# Side-chain changes at the interface of a minibinder and a thioesterase

An isoleucine in a loop of the thioesterase target marked the binding site, offering a hydrophobic surface among several arginines. Two helices of the 79-residue starting minibinder lay against it. All structures and outcomes described here were computed, and none was measured at the bench.

Target sequence: MTRMIQLALATTRPRRAVPGRGVLDPSVTQMRVRIGDLDFYRHVNNGVYLQMMDVARSNFLADLGAFALLNERGWYPVVASSTMSYRRSLTLGQRFEITTRLLGWDPRCAYLEQVFTRGGQHVARGVIAGRFLGRDGSRVPAPDVIDLMGTHEGPSPELPAEVQAWAEAVGVAHREQPAA

Starting binder sequence: STLREIARQEALRMYHFYREMAQNLKRERAIEQARLAAVSEEDEDERFDIRDDLALLRSDLEIVYMYIPAFGALAEYLQ

The two are predicted to dock like this:
Amino acid sequence: MTRMIQLALATTRPRRAVPGRGVLDPSVTQMRVRIGDLDFYRHVNNGVYLQMMDVARSNFLADLGAFALLNERGWYPVVASSTMSYRRSLTLGQRFEITTRLLGWDPRCAYLEQVFTRGGQHVARGVIAGRFLGRDGSRVPAPDVIDLMGTHEGPSPELPAEVQAWAEAVGVAHREQPAA
Amino acid sequence: STLREIARQEALRMYHFYREMAQNLKRERAIEQARLAAVSEEDEDERFDIRDDLALLRSDLEIVYMYIPAFGALAEYLQ
């Protein structure tokens, strides 16, 4: 509930774009653990981390000035797959950061890393395979979205080996032709 | 001495915990309301940020206001 409200605010009134921000630059979202993040046993629900990540990705797009560009095209993001690893607990009232970074892309997906830290200590890490759709539901190739941002020249950075392996295992990766 | 009394004491502890939290949230709301009144009307971004914070505080208070009577009723039931 709390993070649904926060997401609605972040998407309907995006934070101001950061001049000179490129698609490979990290975006930082600061949050505080709120009562609505906790289950009845006063632990942050695992699903709430995914909701927090939705907010952070909206801020990533906002920092790029991407909402106006995407809205003009009728393009919108969807999550095709996600993976999470949890290292430390968060408790009520604790302040933490989510750093969102584009790791790279293939013809189908953009891959984002989202790292939760508190006071420099690692809390959790997720990887998101994201796609873009047009108004008619057709797929928008990830390179077209990167080109739209206008801030990157050249091919995708090489994805970390574990991210590539994960993307292949869950079936979101673009199938490459074998090397000769 | 009984499991019923142990459970009642825990329900009371939770009741008082959330009551204290409601007071802290109300104080934070008052601080943010005062910030909104003091910020320049020209600074639209800061004004929206404060209003967003107030919306989240309202949500927090609604949740806490659901928990307070629930734990109070549980403690009464276990009496």

Each mutant was made from, and compared with, the best design up to that point, termed the baseline.

## Helix 2 and the target's R32 and R34

The first mutant combined L56->M, D60->E and I63->Q in binder helix 2. L56 had rested against target I5, Q6 and R34, D60 had touched I35 and formed a salt bridge with R34, and I63 had grazed T2, I35 and G36. The mutant ranked worse than the start. No reliable binding arrangement emerged, and the loss could not be assigned to any one change.

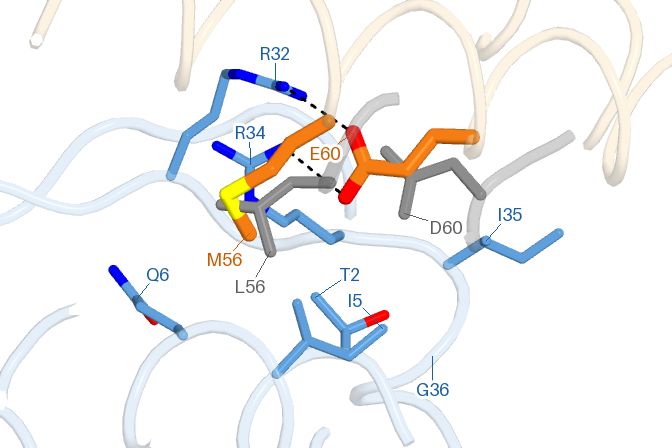
D60->E and L56->M near target I5, Q6, R34 and I35, with old side chains in gray, new ones in orange and target residues in blue. These views use one predicted model apiece and draw its polar contacts as dashes; only those that persist from model to model count as bonds in the text.

F48->Y, L56->F and S59->A altered binder residues that had, respectively, lain against target R13, contacted I5, Q6 and R34, and brushed M1, T2 and I5. Together they were predicted to be deleterious. The complex was too uncertain to interpret, although a rigid ring at position 56 may have fitted less easily than leucine.

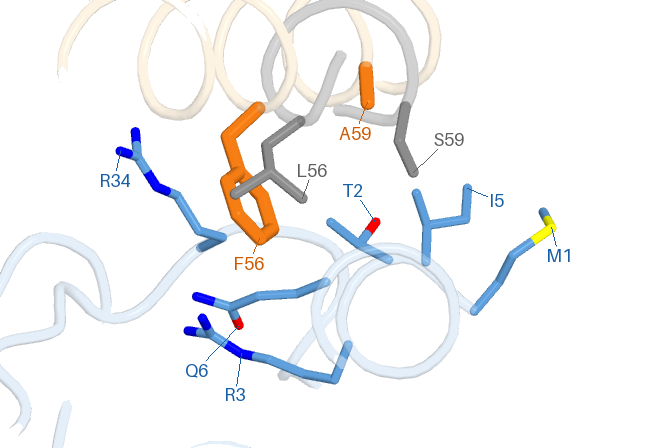
L56->F and S59->A beside target M1, T2, I5, Q6 and R34.

D53->E lengthened a helix 2 side chain that had made no consistent contact with the target. Predicted affinity increased greatly, and this mutant became the baseline. E53 formed salt bridges with target R32 and R34, probably because the extra methylene brought its carboxylate within reach. Elsewhere, binder F17 gained target I35, and L56 and S59 engaged target T2, while M14 lost target R42 and M21 lost target L92.

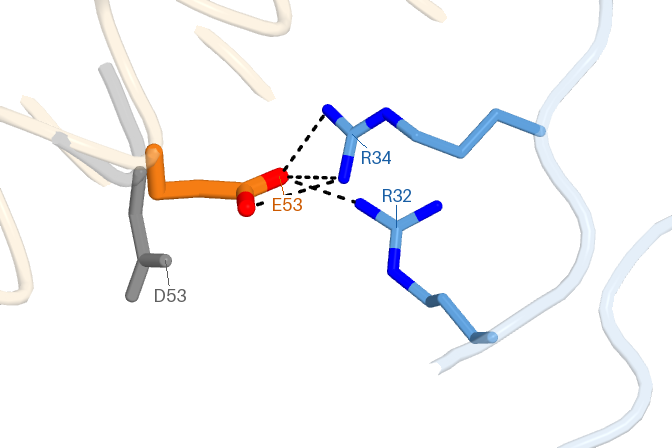
D53->E with target R32 and R34.

The next mutant paired F48->D with D60->N. Binder F48 had leaned on target R13, while D60 had hydrogen-bonded to T2, touched I35 and paired with R34. It ranked far worse and could not be placed reliably on the target. Removing the charge beside R34 was a plausible cause, but its effect was inseparable from that of losing the ring at position 48.

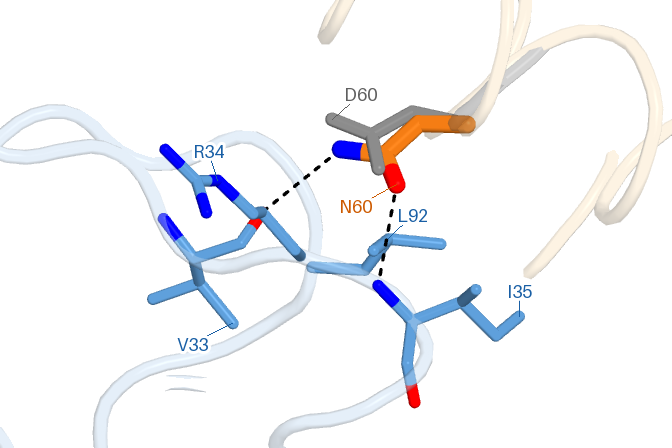
D60->N near target R34 and I35, with the old binder superimposed on the new pose.

M21->Q, R51->E and E53->D were then combined. Binder M21, in helix 1, had contacted target I35, R51 had lacked a steady partner, and E53 had bridged target R32 and R34. The set was predicted to be neutral and was not retained. Q21 touched target I35 and L92, E51 stayed free, and D53 only grazed R34. Given the earlier advantage of glutamate over aspartate, the other changes may have offset the shortening.

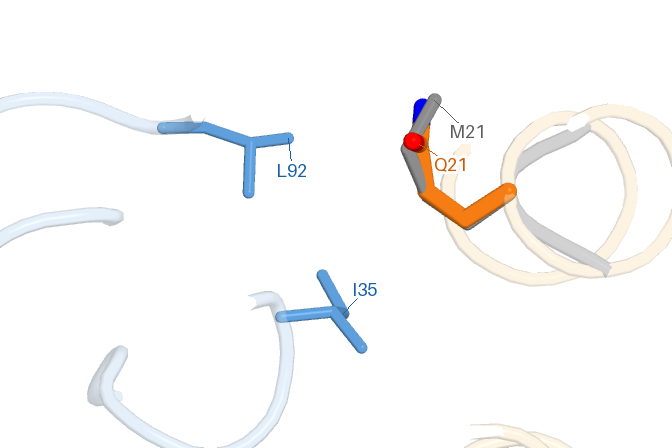
M21->Q beside target I35 and L92.

## The charged contacts along both helices

F17->D replaced a helix 1 ring that had rested on target I35 and R42. Predicted affinity decreased. D17 did form a salt bridge with R42, while binder L25 reached I35 and D60 hydrogen-bonded to the backbone of target G36. These gains apparently did not make up for the lost aromatic packing.

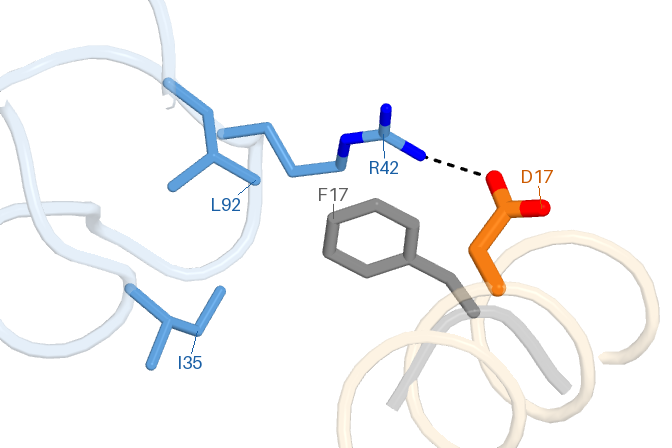
F17->D among target I35, R42 and L92.

In helix 2, F48->E was coupled with S59->L. F48 had contacted target R13, and S59 had hydrogen-bonded to target T2. This pair ranked worse than the baseline. E48 formed a salt bridge with R13, whereas L59 touched T2 without a hydrogen bond, and among other shifts binder L56 lost target T2 and I5. Replacing a small hydroxyl-bearing residue with leucine may have disturbed the fit against the target's N-terminal helix.

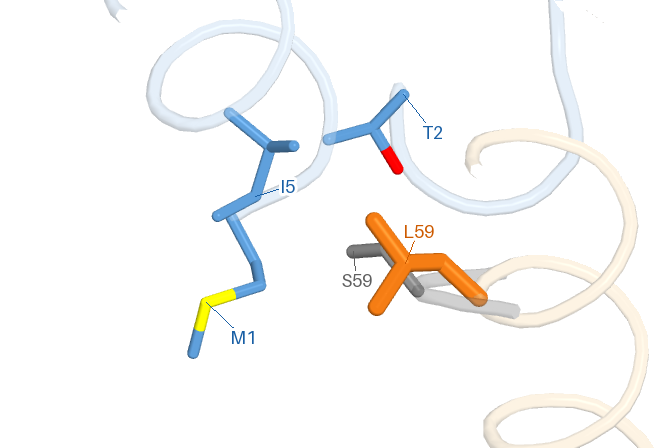
S59->L next to target M1, T2 and I5.

E28->D, D45->N and E53->G each altered an acidic binder residue: E28 had paired with target R32, D45 with R16, and E53 with R32 and R34. The combination was predicted to be severely damaging, and it yielded no dependable model of the complex. Shortening one acid and removing the others probably weakened the charge match with the arginines, and glycine may also have destabilized helix 2.

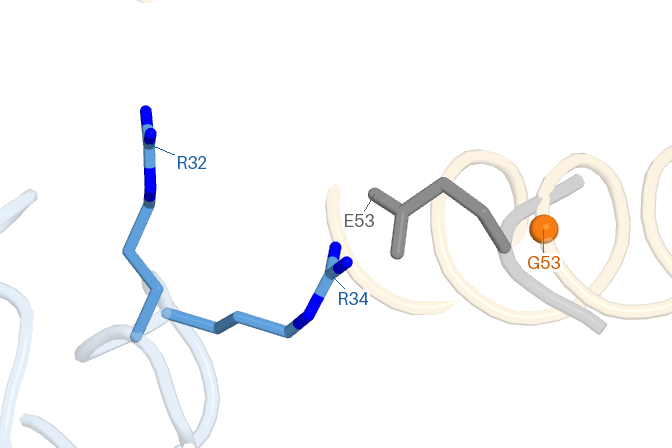
E53->G with target R32 and R34.

E53->Q alone exchanged the carboxylate that had bridged target R32 and R34 for an amide of similar size. Predicted affinity decreased sharply. Although the binder's placement was unresolved, the near-identical shapes of the two side chains suggested that negative charge was what mattered here.

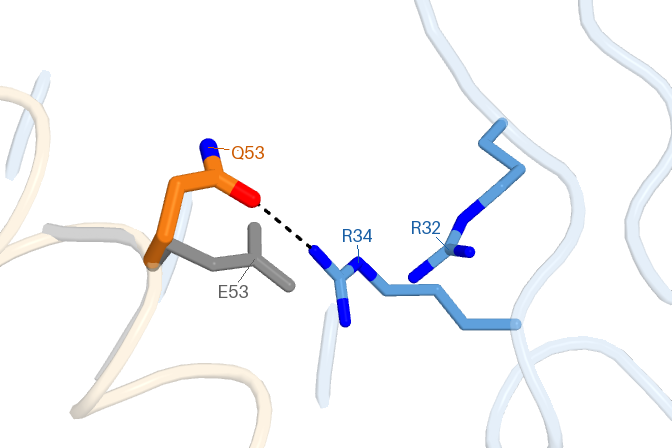
E53->Q with target R32 and R34.

## The target's L38–R42 loop and R13

Y18->W in helix 1 was combined with F48->E in helix 2, where the original rings had lain against target I35 and R13, respectively. The mutant ranked better, and both changes entered the baseline. W18 contacted target L38 and R42 and hydrogen-bonded to the F40 backbone, as an indole NH can, while E48 added a salt bridge to its contact with R13. Binder M14 gained target Y41 and R42, and target I35 exchanged binder F17, D60 and V64 for L25. Closer engagement of the loop may have explained the gain, but this mutant did not separate the two changes.

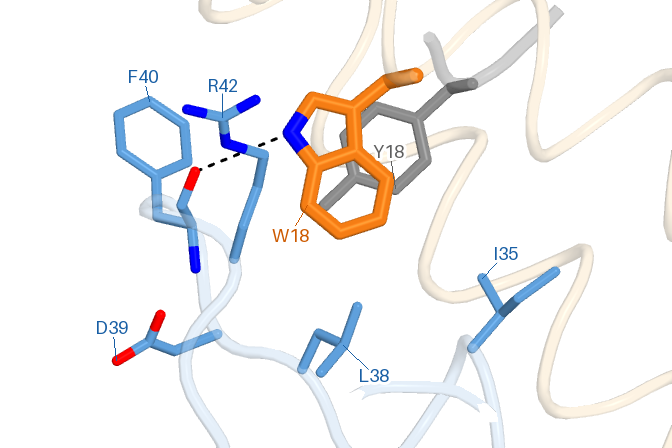
Y18->W beside target I35, L38, F40 and R42.

E53->S and Y67->L came next. In this baseline, binder E53 had paired with target R34, and Y67 had lain on target D39 and F40 while hydrogen-bonding to the L38 backbone. The changes were predicted to be strongly deleterious. No trustworthy pose was obtained, but the result was consistent with the earlier mutants that lacked an acid at position 53.

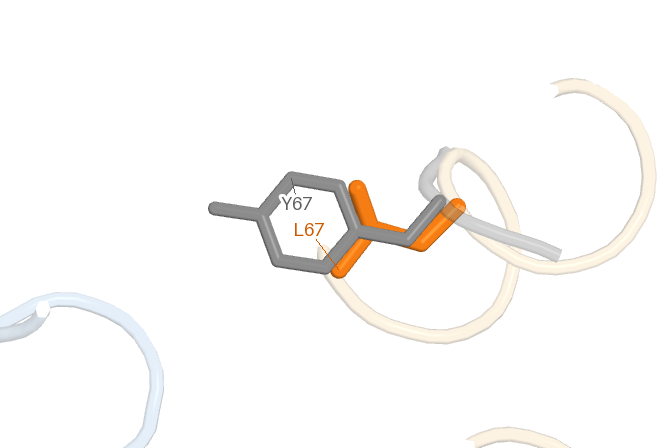
Y67->L, with the old binder superimposed on the new pose and no target residue near enough to be drawn.

Y67->L was also paired with D52->E. Binder Y67 had engaged target L38, D39 and F40, and D52 had touched L9 and formed a salt bridge with R13. This mutant ranked worse. E52 kept L9 but lost the salt bridge, L67 found no steady partner, and binder M14, F17 and W18 lost target Y41, R42 and L38, respectively. The longer acid may have been poorly positioned for R13, and leucine lacked tyrosine's reach and hydroxyl, so either change could have contributed.

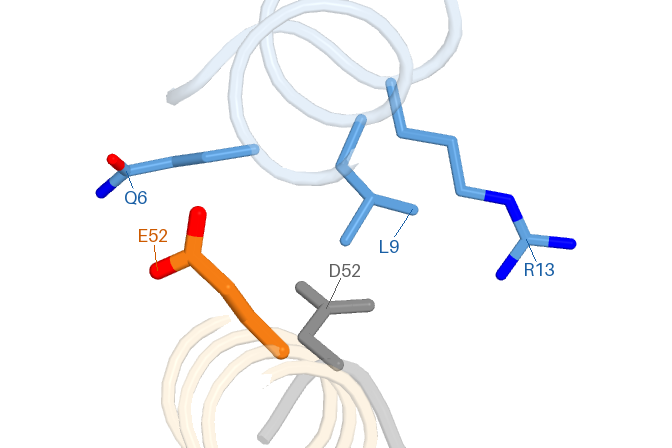
D52->E near target Q6, L9 and R13.

E48->F restored the starting ring in place of the glutamate that had paired with target R13. Predicted affinity was essentially unchanged, and the baseline kept E48. F48 lay against R13, and binder W18 gained target F40. An arginine can partner either a carboxylate or an aromatic ring, which may explain the tolerance. By inference, Y18->W had supplied the gain, and S59->L the loss, when each accompanied F48->E.

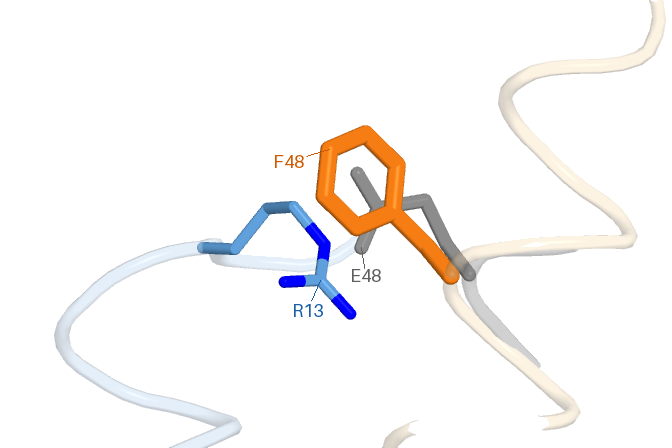
E48->F beside target R13.

## Helix 1 and the target's I35–R42 segment

M14->N, W18->Y and M21->Q were made together along binder helix 1. M14 had touched target Y41 and R42, W18 had engaged L38, R42 and the F40 backbone, and M21 had rested on I35. The set was predicted to be beneficial and was carried forward. N14 hydrogen-bonded to R42 and the F40 backbone, Y18 contacted I35 and L38, and Q21 touched I35 and L92. Binder E10 also reached target F40, Y41 and R42, although helix 2 lost some contact with target T2 and G36. The small amide seemed to take over the tryptophan's backbone hydrogen bond, but no single change could be credited.

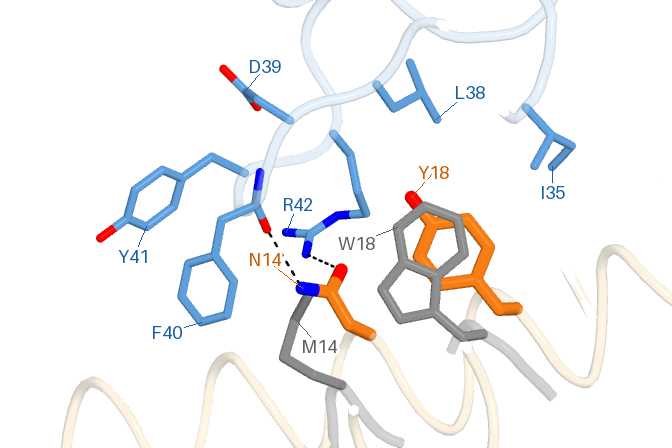
W18->Y and M14->N along target I35, L38, F40, Y41 and R42.

Another mutant carried N14->T, F17->Q and D52->F. Binder N14 had hydrogen-bonded to target F40 and R42, F17 had lain among L38, R42 and L92, and D52 had touched L9 and paired with R13. It ranked far worse, with no well-defined complex. Hydrogen bonding, aromatic packing and charge pairing were all altered at once, leaving the cause open.

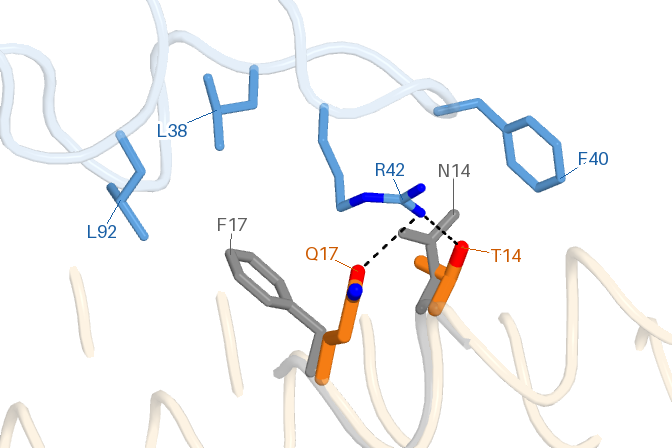
F17->Q and N14->T near target L38, F40, R42 and L92.

On its own, N14->T replaced the amide that had hydrogen-bonded to target R42 and the F40 backbone. A large decrease in predicted affinity followed. T14 retained the bond to R42 but not that to F40, and binder E10 lost its contacts with F40 and Y41 and its salt bridge with R42. The shorter, branched threonine probably could not span the loop as asparagine did.

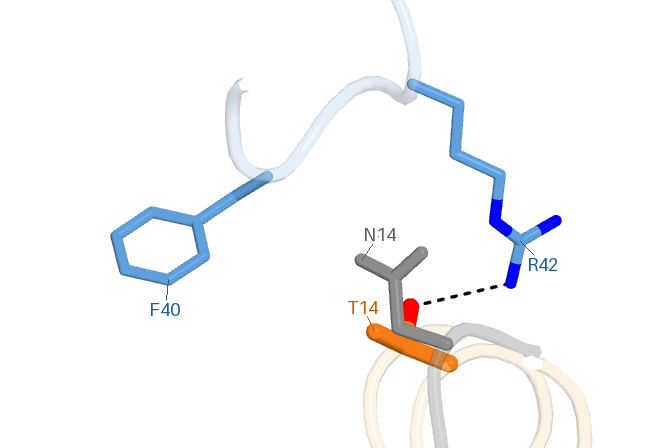
N14->T with target F40 and R42.

## The target's N-terminal helix

L56->G removed a binder side chain that had sat among target T2, I5, Q6 and R34. The change was predicted to be damaging. G56 only skimmed target M1 and R34, and binder F17, D45 and D52 lost target L38, R16 and L9, respectively. Leucine's bulk likely helped seat helix 2, and glycine may also have made that helix more flexible.

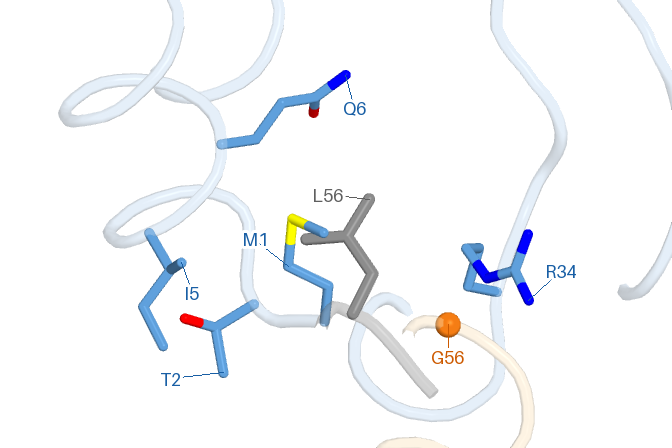
L56->G among target M1, T2, I5, Q6 and R34.

## The interface as a whole

The best design differed from the start by M14->N, M21->Q, F48->E and D53->E. It ranked far better than the starting binder, and its interface was predicted with confidence.

Final binder sequence: STLREIARQEALRNYHFYREQAQNLKRERAIEQARLAAVSEEDEDEREDIRDELALLRSDLEIVYMYIPAFGALAEYLQ

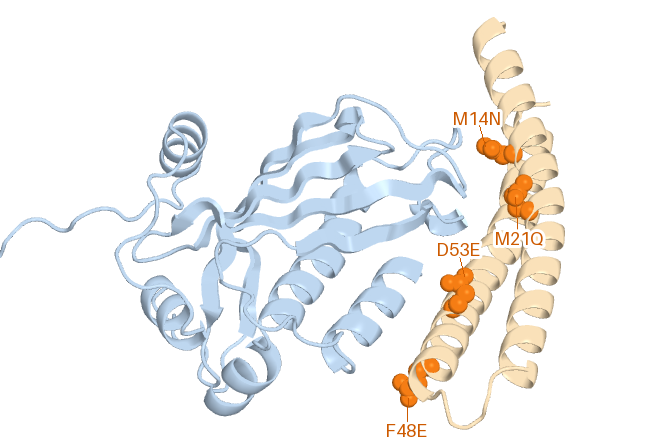
The whole final complex, with the target in pale blue, the binder in pale orange and side chains that differ from the start as orange spheres.

Overall, the predictions favored an acidic binder face opposite target R13, R16, R32 and R34. The clearest preference was for glutamate at binder position 53, although aspartate was tolerated in one combination. Binder E28, D45, D52 and D60 also formed salt bridges, but were changed only alongside other residues. Position 48 accepted either glutamate or phenylalanine.

Against the target's I35–R42 segment, the predictions favored asparagine at binder position 14 to bond with the loop backbone, phenylalanine at 17, and an aromatic residue at 18, tryptophan alongside M14 or tyrosine alongside N14 and Q21. At the target's N-terminal helix they favored leucine at binder position 56 and, less certainly, serine at 59. They argued against uncharged residues at 53, threonine at 14, glycine at 56 and, with less direct evidence, leucine at 67. Even on this arginine-rich surface, they disfavored giving up the ring at 17 for an aspartate salt bridge.